Client: The target is an HPt domain-containing protein from Caulobacteraceae: MTTADPLAPLRAKFLVRVADDLARLRAADTSMKDRHYIVHRLAGAAGVFGYAGVTDLARDLDDLLLDQGEAPPEAFAELIAALEGLG

The starting nanobody, numbered sequentially like the target, is: QVQLVESGGGLVQPGGSLRLSCVASGFDDENKLMNWFRQAPGKEREFVAGVILISKLTYYADSVKGRFTVSRDDAKNTVYLQMNSLKPEDTGVYYCKRYDRETGESLWGQGTQVTVSS

A model of the two together, with the target as the first chain:
Amino acid sequence: MTTADPLAPLRAKFLVRVADDLARLRAADTSMKDRHYIVHRLAGAAGVFGYAGVTDLARDLDDLLLDQGEAPPEAFAELIAALEGLG
Amino acid sequence: QVQLVESGGGLVQPGGSLRLSCVASGFDDENKLMNWFRQAPGKEREFVAGVILISKLTYYADSVKGRFTVSRDDAKNTVYLQMNSLKPEDTGVYYCKRYDRETGESLWGQGTQVTVSS
Repeated sequence: MTTADPLAPLRAKFLVRVADDLARLRAADTSMKDRHYIVHRLAGAAGVFGYAGVTDLARDLDDLLLDQGEAPPEAFAELIAALEGLG
Repeated sequence: QVQLVESGGGLVQPGGSLRLSCVASGFDDENKLMNWFRQAPGKEREFVAGVILISKLTYYADSVKGRFTVSRDDAKNTVYLQMNSLKPEDTGVYYCKRYDRETGESLWGQGTQVTVSS
């Protein structure tokens, strides 16, 4: 059964971008500035598609990065796991 | 209006324990990030521990992992720092800090002195 989702084309594009986001977040050489950009974008976008778990984690991590300019690896690992769950 | 008040600091022997409190008052509880920082004499203020309020994830500086625990009591708008197995290098003024994403501003408490000395 297919339920019509008027945002489906945008959701598909968002999910394709998530694969790139995951690769960048996993890469050891990705700068904290680039990590923050990804986190900030996810904090704004994931809620549009109803991904509350990703939204909550991304918002919290965005706040920590805005406040301190860095974050512990555990916080990124939680976001990565939540993103992996979208697929 | 809005303020953070730390308490629970003091003088303690190495190996001892202290529990710090940070009470937020005059403030609703939305969009709060509450973290503990400390500053030793002649050093920069450094992150100690924090709780991410929406996801409730706790995290710690490497120097305190396994010894310090952050917890919260939402009914009292209070965040706690339980400090066990204290060492002389833990000496300093401990601050709580609240970041408000809506205003982009940070609010600091006045600090509470922790001295670990034999």

Consultant: Every structure and every effect on binding here is a computed prediction, with nothing measured.

Client: The starting binder has no reliable pose, so its Tyr99 in CDR3 has no assignable contacts. Would Y99R help or hurt the interaction?

Consultant: Neither, really, in the prediction. The binder still finds no convincing position, so this says little about arginine here. Tyr99 stays.

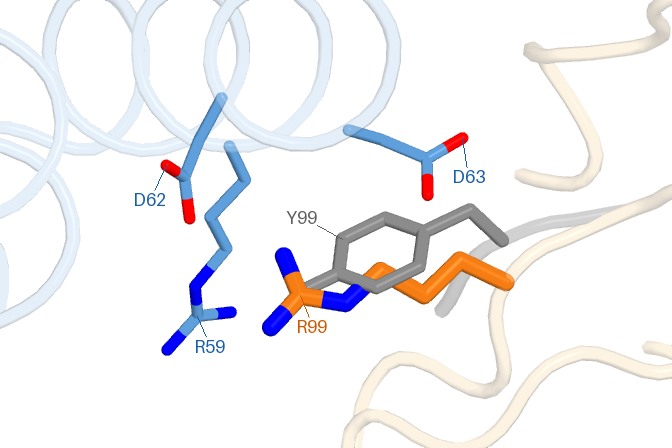
Y99R near target Arg59, Asp62 and Asp63, with the old binder laid onto the new pose, the old side chain gray, the new one orange and target residues blue. Here and below, any dashes link polar atoms that lie close in one sampled model; some don't hold up in repeat predictions, and the text doesn't count them.

Client: Binder Leu33 in CDR1 and Leu53 in CDR2 likewise have no defined partners. Would you expect L33T with L53G to destabilise the complex?

Consultant: No, it is likely stabilised, and this variant becomes the running best. A pose emerges, with Thr33 grazing target Leu64 and Gly53 grazing target Asp60. Such light contacts suggest that removing bulk lets the loops approach the helix, though neither replacement can be credited alone.

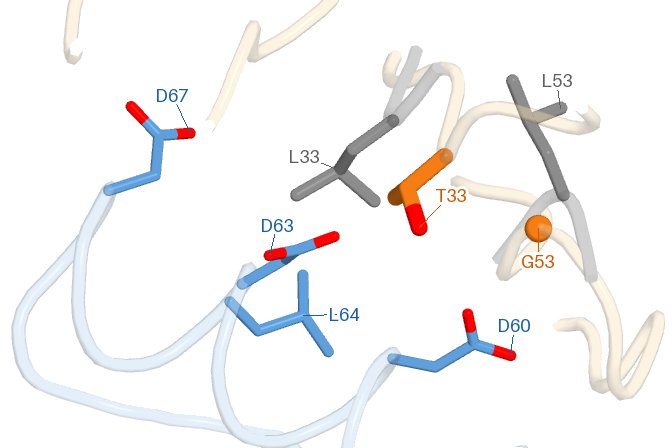
L33T and L53G with target Asp60, Asp63, Leu64 and Asp67.

Client: Binder Tyr99 now rests against target Asp63, Leu66 and Asp67. Is the binder improved by Y99A?

Consultant: It appears not; predicted binding worsens greatly, and the pose becomes uncertain. Alanine's methyl group probably cannot cover the stretch of helix that the ring covers.

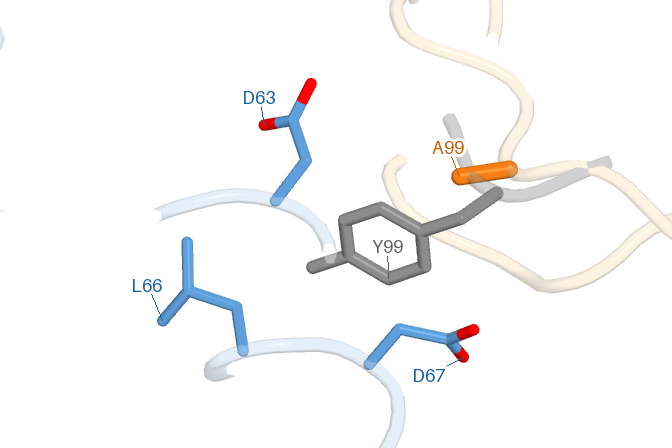
Y99A laid onto the earlier design's pose, with target Asp63, Leu66 and Asp67.

Client: Alongside Tyr99, binder Arg101 forms salt bridges with target Asp62 and Asp63, presses on Asp63 and lies near the like-charged target Arg59. Would Y99W with R101Q help or hurt?

Consultant: Hurt, by the prediction, and no dependable pose remains. Glutamine gives up the charge, while tryptophan may be too large for tyrosine's place. Either or both could be responsible.

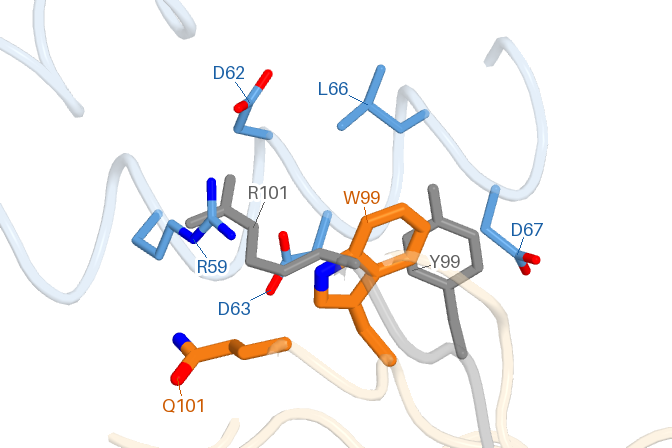
Y99W and R101Q with target Arg59, Asp62, Asp63, Leu66 and Asp67.

Client: Would you expect R101Y alone, replacing the arginine that pairs with those aspartates, to destabilise the complex?

Consultant: Yes, it is likely destabilised severely. The binder can no longer be placed with confidence. A neutral ring cannot form the salt bridges, on which this version of the binder may depend.

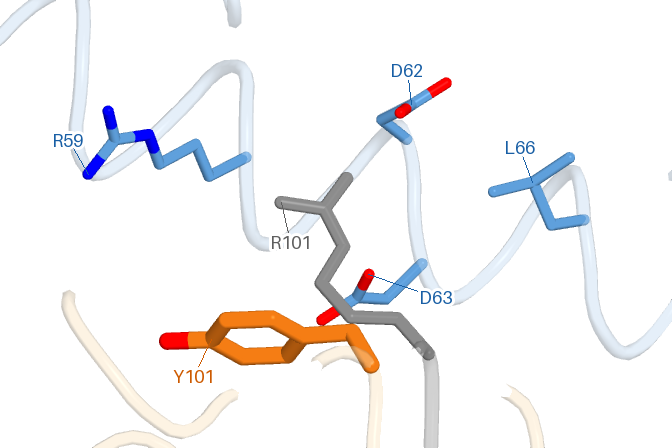
R101Y laid onto the earlier design's pose, with target Arg59, Asp62, Asp63 and Leu66.

Client: Is the binder improved by R101L, which exchanges the same salt-bridging arginine for an aliphatic side chain?

Consultant: It appears not; computed binding is far worse, again without a settled pose. Hydrophobic bulk seems a poor substitute beside the target's aspartates, at least in this background. Arg101 stays.

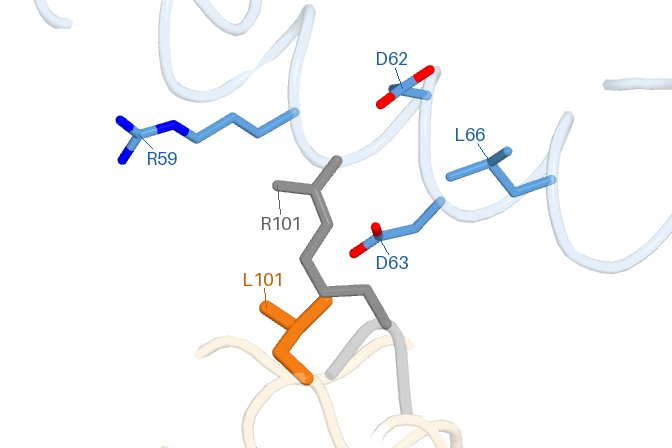
R101L laid onto the earlier design's pose, with target Arg59, Asp62, Asp63 and Leu66.

Client: Back at binder Tyr99, lying on target Asp63, Leu66 and Asp67, would Y99L help or hurt?

Consultant: It is predicted to hurt, leaving no trustworthy contacts to examine. Leucine is hydrophobic, but its branched shape probably cannot reproduce the broad, flat face of a ring.

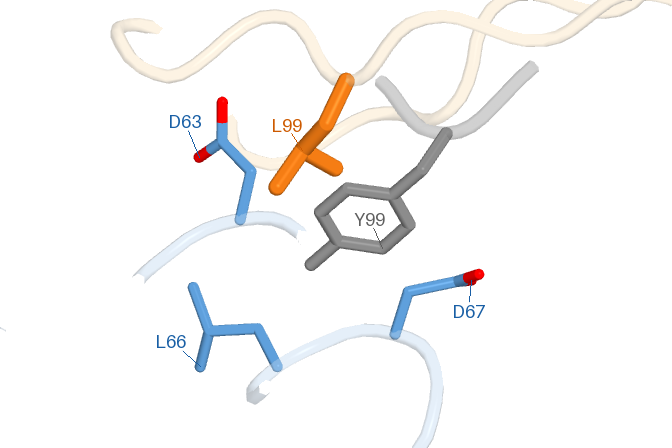
Y99L with target Asp63, Leu66 and Asp67.

Client: Binder Ile52 in CDR2 touches target Asp60 and Leu64. Would you expect I52M to destabilise the complex?

Consultant: No, it is likely stabilised, and I52M joins the running best. Met52 keeps both contacts and also reaches target Leu61 and Ala75. Binder Thr33 and the Gly53 backbone gain hydrogen bonds to target Asp60, while binder Ile54 meets target Leu57. The longer, flexible side chain probably fits this hydrophobic patch better, seating the neighbouring residues too.

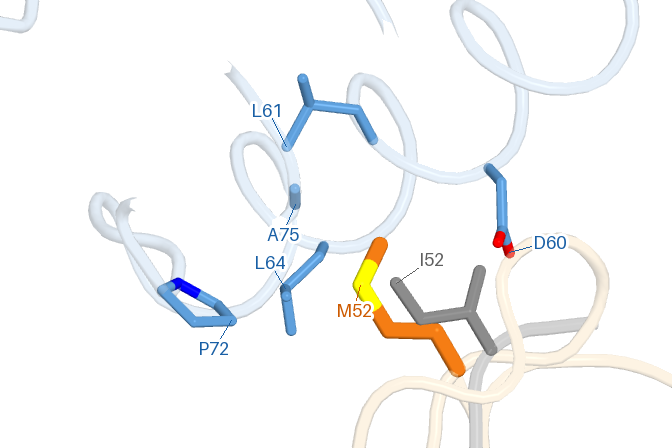
I52M with target Asp60, Leu61, Leu64, Pro72 and Ala75.

Client: With Met52 in place, binder Tyr99 still covers target Asp63, Leu66 and Asp67. Is the binder improved by Y99S?

Consultant: It appears not; modelled binding worsens and the pose is no longer reliable. Serine offers a hydroxyl without the ring, which again suggests that the ring's surface matters.

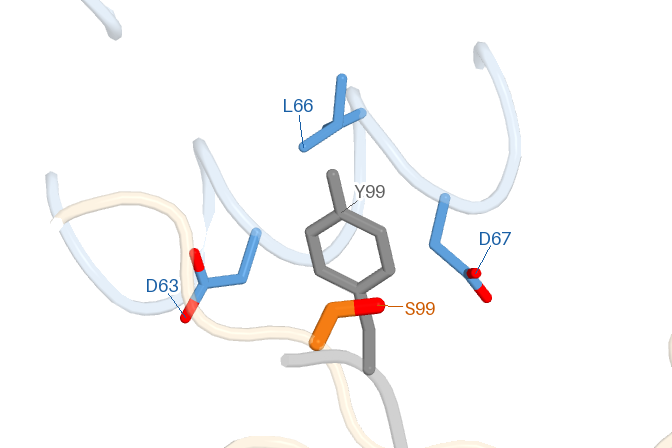
Y99S with target Asp63, Leu66 and Asp67.

Client: The binder's own Leu57, in CDR2, sits against target Glu74 and Ala75. Would L57H help or hurt when combined with Y99A, which removes that same ring?

Consultant: Hurt, the prediction says, with no clear placement on the target. Losing Tyr99 could be explanation enough, given the earlier alanine variant, so histidine's own effect is unknown. Neither replacement is kept.

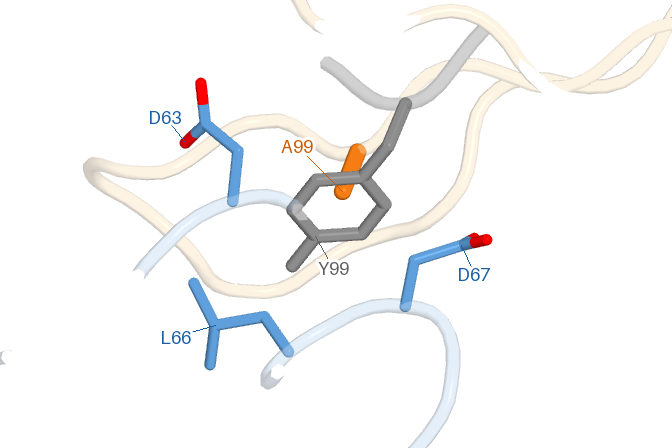
Y99A with target Asp63, Leu66 and Asp67.

Client: Binder Asp100 in CDR3 makes no consistent target contact. Would you expect D100F to destabilise the complex?

Consultant: No, it is likely stabilised, making this the running best. Phe100 has no consistent contact either. Elsewhere, binder Ser55 now touches target Leu57 and hydrogen-bonds to target Asp60, and binder Arg101 bonds to the backbone of target Arg59. Meanwhile, binder Thr33 loses its hydrogen bond, and Met52 leaves target Leu64 and Ala75. These mixed changes do not readily explain the gain. Removing a negative charge near an acidic surface may help, as may a change in loop shape.

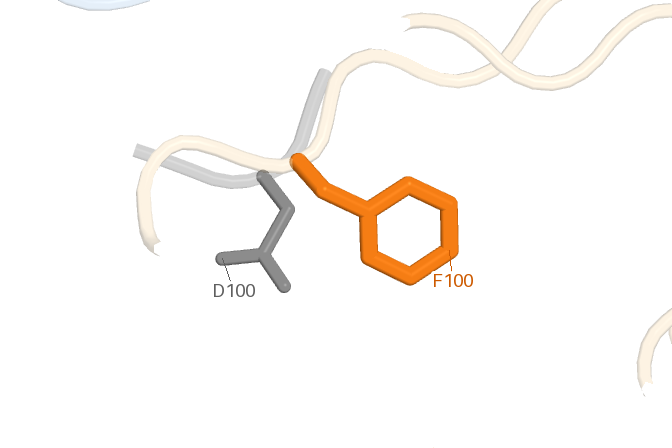
D100F, with no target residue close enough to be drawn.

Client: Binder Arg101 now has that backbone bond as well as its salt bridges to target Asp62 and Asp63. Is the binder improved by R101V?

Consultant: It appears not; predicted binding hardly changes, and Arg101 stays. Val101 only brushes target Asp63 and Leu66. Binder Tyr59 gains contact with target Glu74, and binder Ser106 loses a hydrogen bond to target Asp67. The contacts do not explain why valine is tolerated when leucine and tyrosine are so costly earlier. Perhaps the binder depends less on this position once it carries Met52 and Phe100.

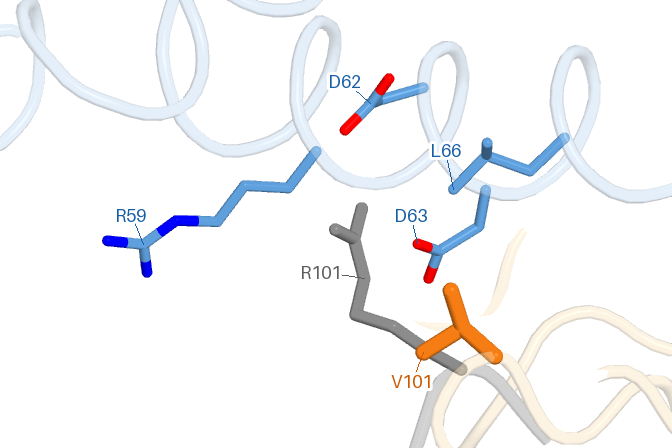
R101V with target Arg59, Asp62, Asp63 and Leu66.

Client: Binder Tyr59 in CDR2 leans on target Leu64 and Pro72. Would Y59W help or hurt?

Consultant: Neither, really, as modelled, so Tyr59 stays. Tryptophan covers the same residues, suggesting that either ring suits this nonpolar patch. Binder Thr33 and Asn35 gain hydrogen bonds to target Asp60 and Gln68 respectively. However, binder Ser55 and Ser106 lose theirs, Ser55 leaves target Leu57, and binder Lys32 approaches the like-charged target Arg59. These shifts may cancel out.

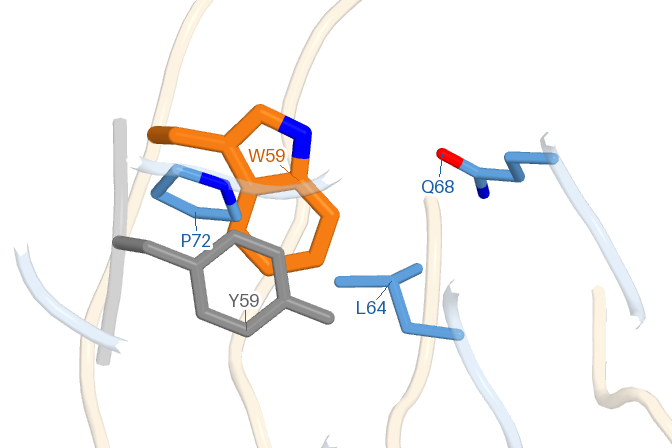
Y59W with target Leu64, Gln68 and Pro72.

Client: Binder Arg101 still holds target Asp62, Asp63 and the Arg59 backbone. Would you expect R101K to destabilise the complex?

Consultant: No, stability likely stays about the same, and the running best is unchanged. Lysine keeps both salt bridges and lies against target Leu66, although the backbone bond goes, as does the bond from binder Ser106 to target Asp67. Either positive side chain seems to suit the acidic pair.

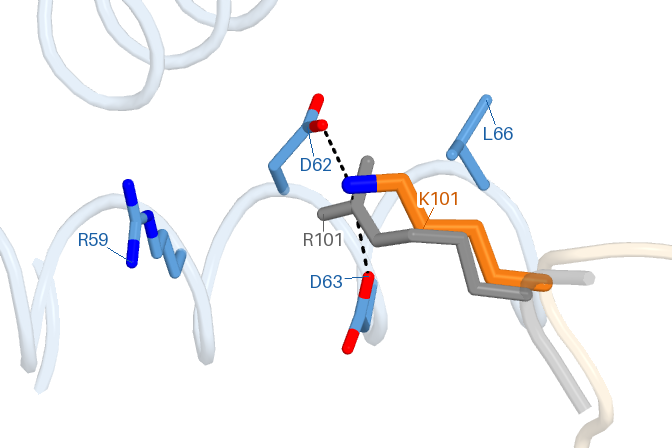
R101K with target Arg59, Asp62, Asp63 and Leu66.

Client: Is the binder improved by Y99F, which takes just the hydroxyl off the ring touching target Asp63, Leu66 and Asp67?

Consultant: It appears not; expected binding is much the same, and Tyr99 remains. Phe99 holds target Leu66 and Asp67 but not Asp63, while binder Tyr59 picks up target Glu74. Set beside alanine, leucine and serine, this suggests that the ring does the work and the hydroxyl is dispensable.

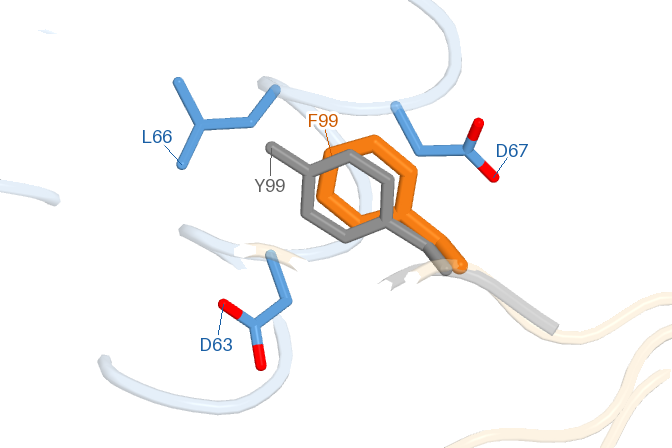
Y99F with target Asp63, Leu66 and Asp67.

Client: In the running best, binder Leu57 contacts target Ala75 and Glu78. Would L57I help or hurt?

Consultant: Help, according to the prediction, so it is carried forward. Ile57 settles against target Pro72, Glu74 and Ala75. Binder Thr33 and Asn35 gain hydrogen bonds to target Asp60 and Gln68 respectively, and Met52 regains target Leu64. Binder Ser55 leaves target Leu57, and Ser106 loses its bond to target Asp67. Branching closer to the backbone may fit the surface around the proline better.

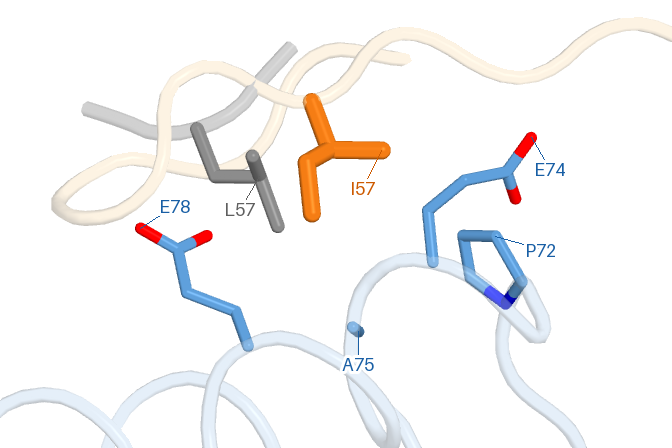
L57I with target Pro72, Glu74, Ala75 and Glu78.

Client: Binder Ser55 in CDR2 hydrogen-bonds to target Asp60 through its backbone. Would you expect S55Y to destabilise the complex?

Consultant: No, stability is likely about the same, and Ser55 stays. Tyr55 lies on target Asp56 and Leu57. Binder Asn31 meets target Asp63, Arg101 adds a salt bridge to target Asp60, and Ser106 regains its bond to target Asp67. In exchange, binder residues 33, 53 and 55 lose their hydrogen bonds to Asp60, and Asn35 loses its bond to target Gln68. The new contacts probably just offset the lost ones.

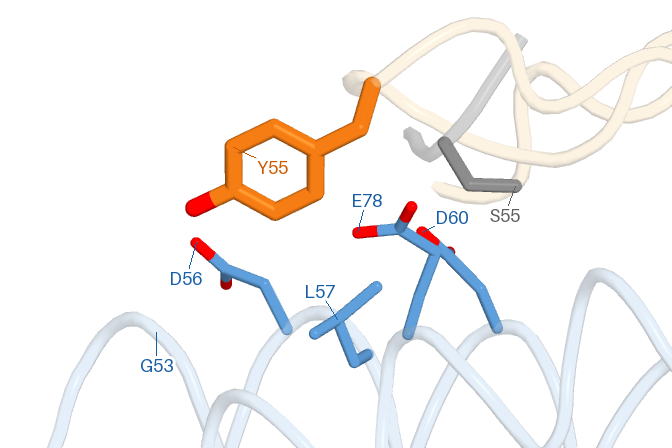
S55Y with target Gly53, Asp56, Leu57, Asp60 and Glu78.

Client: Binder Lys32 in CDR1 has no persistent partner on the target. Is the binder improved by K32G?

Consultant: It appears not; predicted binding worsens. Gly32 has no persistent partner either. Binder Ser55 and Ser106 regain target Leu57 and Asp67 respectively, but binder Thr33 and Asn35 lose their hydrogen bonds, and Met52 slips off target Leu64. Glycine may loosen the loop that positions Thr33, and losing a positive charge may weaken attraction to this acidic face.

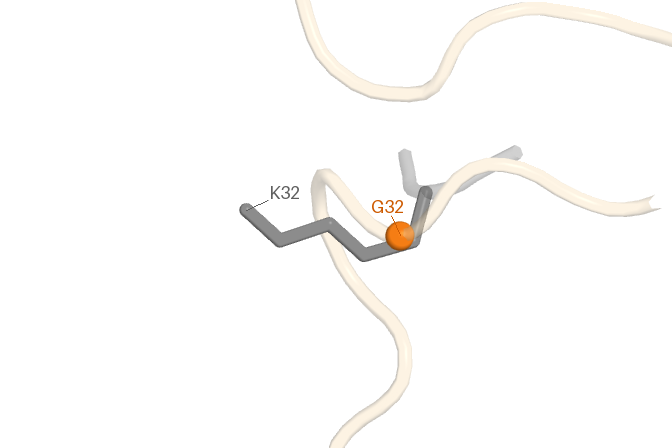
K32G, with no target residue close enough to be drawn.

Client: Which design is best overall?

Consultant: The one carrying L33T, I52M, L53G, L57I and D100F: QVQLVESGGGLVQPGGSLRLSCVASGFDDENKTMNWFRQAPGKEREFVAGVMGISKITYYADSVKGRFTVSRDDAKNTVYLQMNSLKPEDTGVYYCKRYFRETGESLWGQGTQVTVSS

It is predicted to bind far better than the start, though confidence in its modelled interface is only moderate.

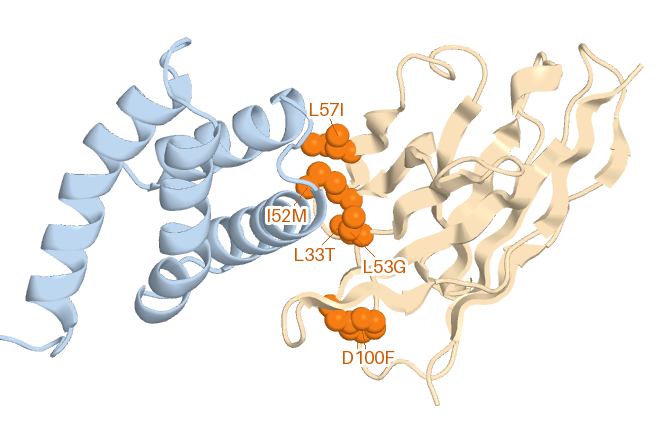
The final complex, with the target pale blue, the binder pale orange and side chains that differ from the start as orange spheres.

Client: What does this target want from a binder?

Consultant: The predictions favor hydrophobic packing surrounded by polar partners for an acidic, helical face. Flexible binder Met52 reaches target Leu61, Leu64 and Ala75, beta-branched Ile57 fits beside target Pro72, and an aromatic residue at binder position 59 covers target Leu64 and Pro72. Small residues at binder positions 33 and 53 are favored as a pair. Target Asp60 takes hydrogen bonds from binder Thr33 and the backbone of residues 53 to 55, while binder Asn35 bonds to target Gln68.

In CDR3, they favor tyrosine or phenylalanine at 99 against target Leu66 and Asp67, and phenylalanine over aspartate at 100. Binder Lys97 pairs with target Asp67, and arginine or lysine at 101 pairs with target Asp62 and Asp63, although valine is tolerated there in a later background.

They argue against small or aliphatic residues at binder position 99, leucine or tyrosine at 101 at least in the early background, and glycine at 32, which seems to matter even without steady contact with the target.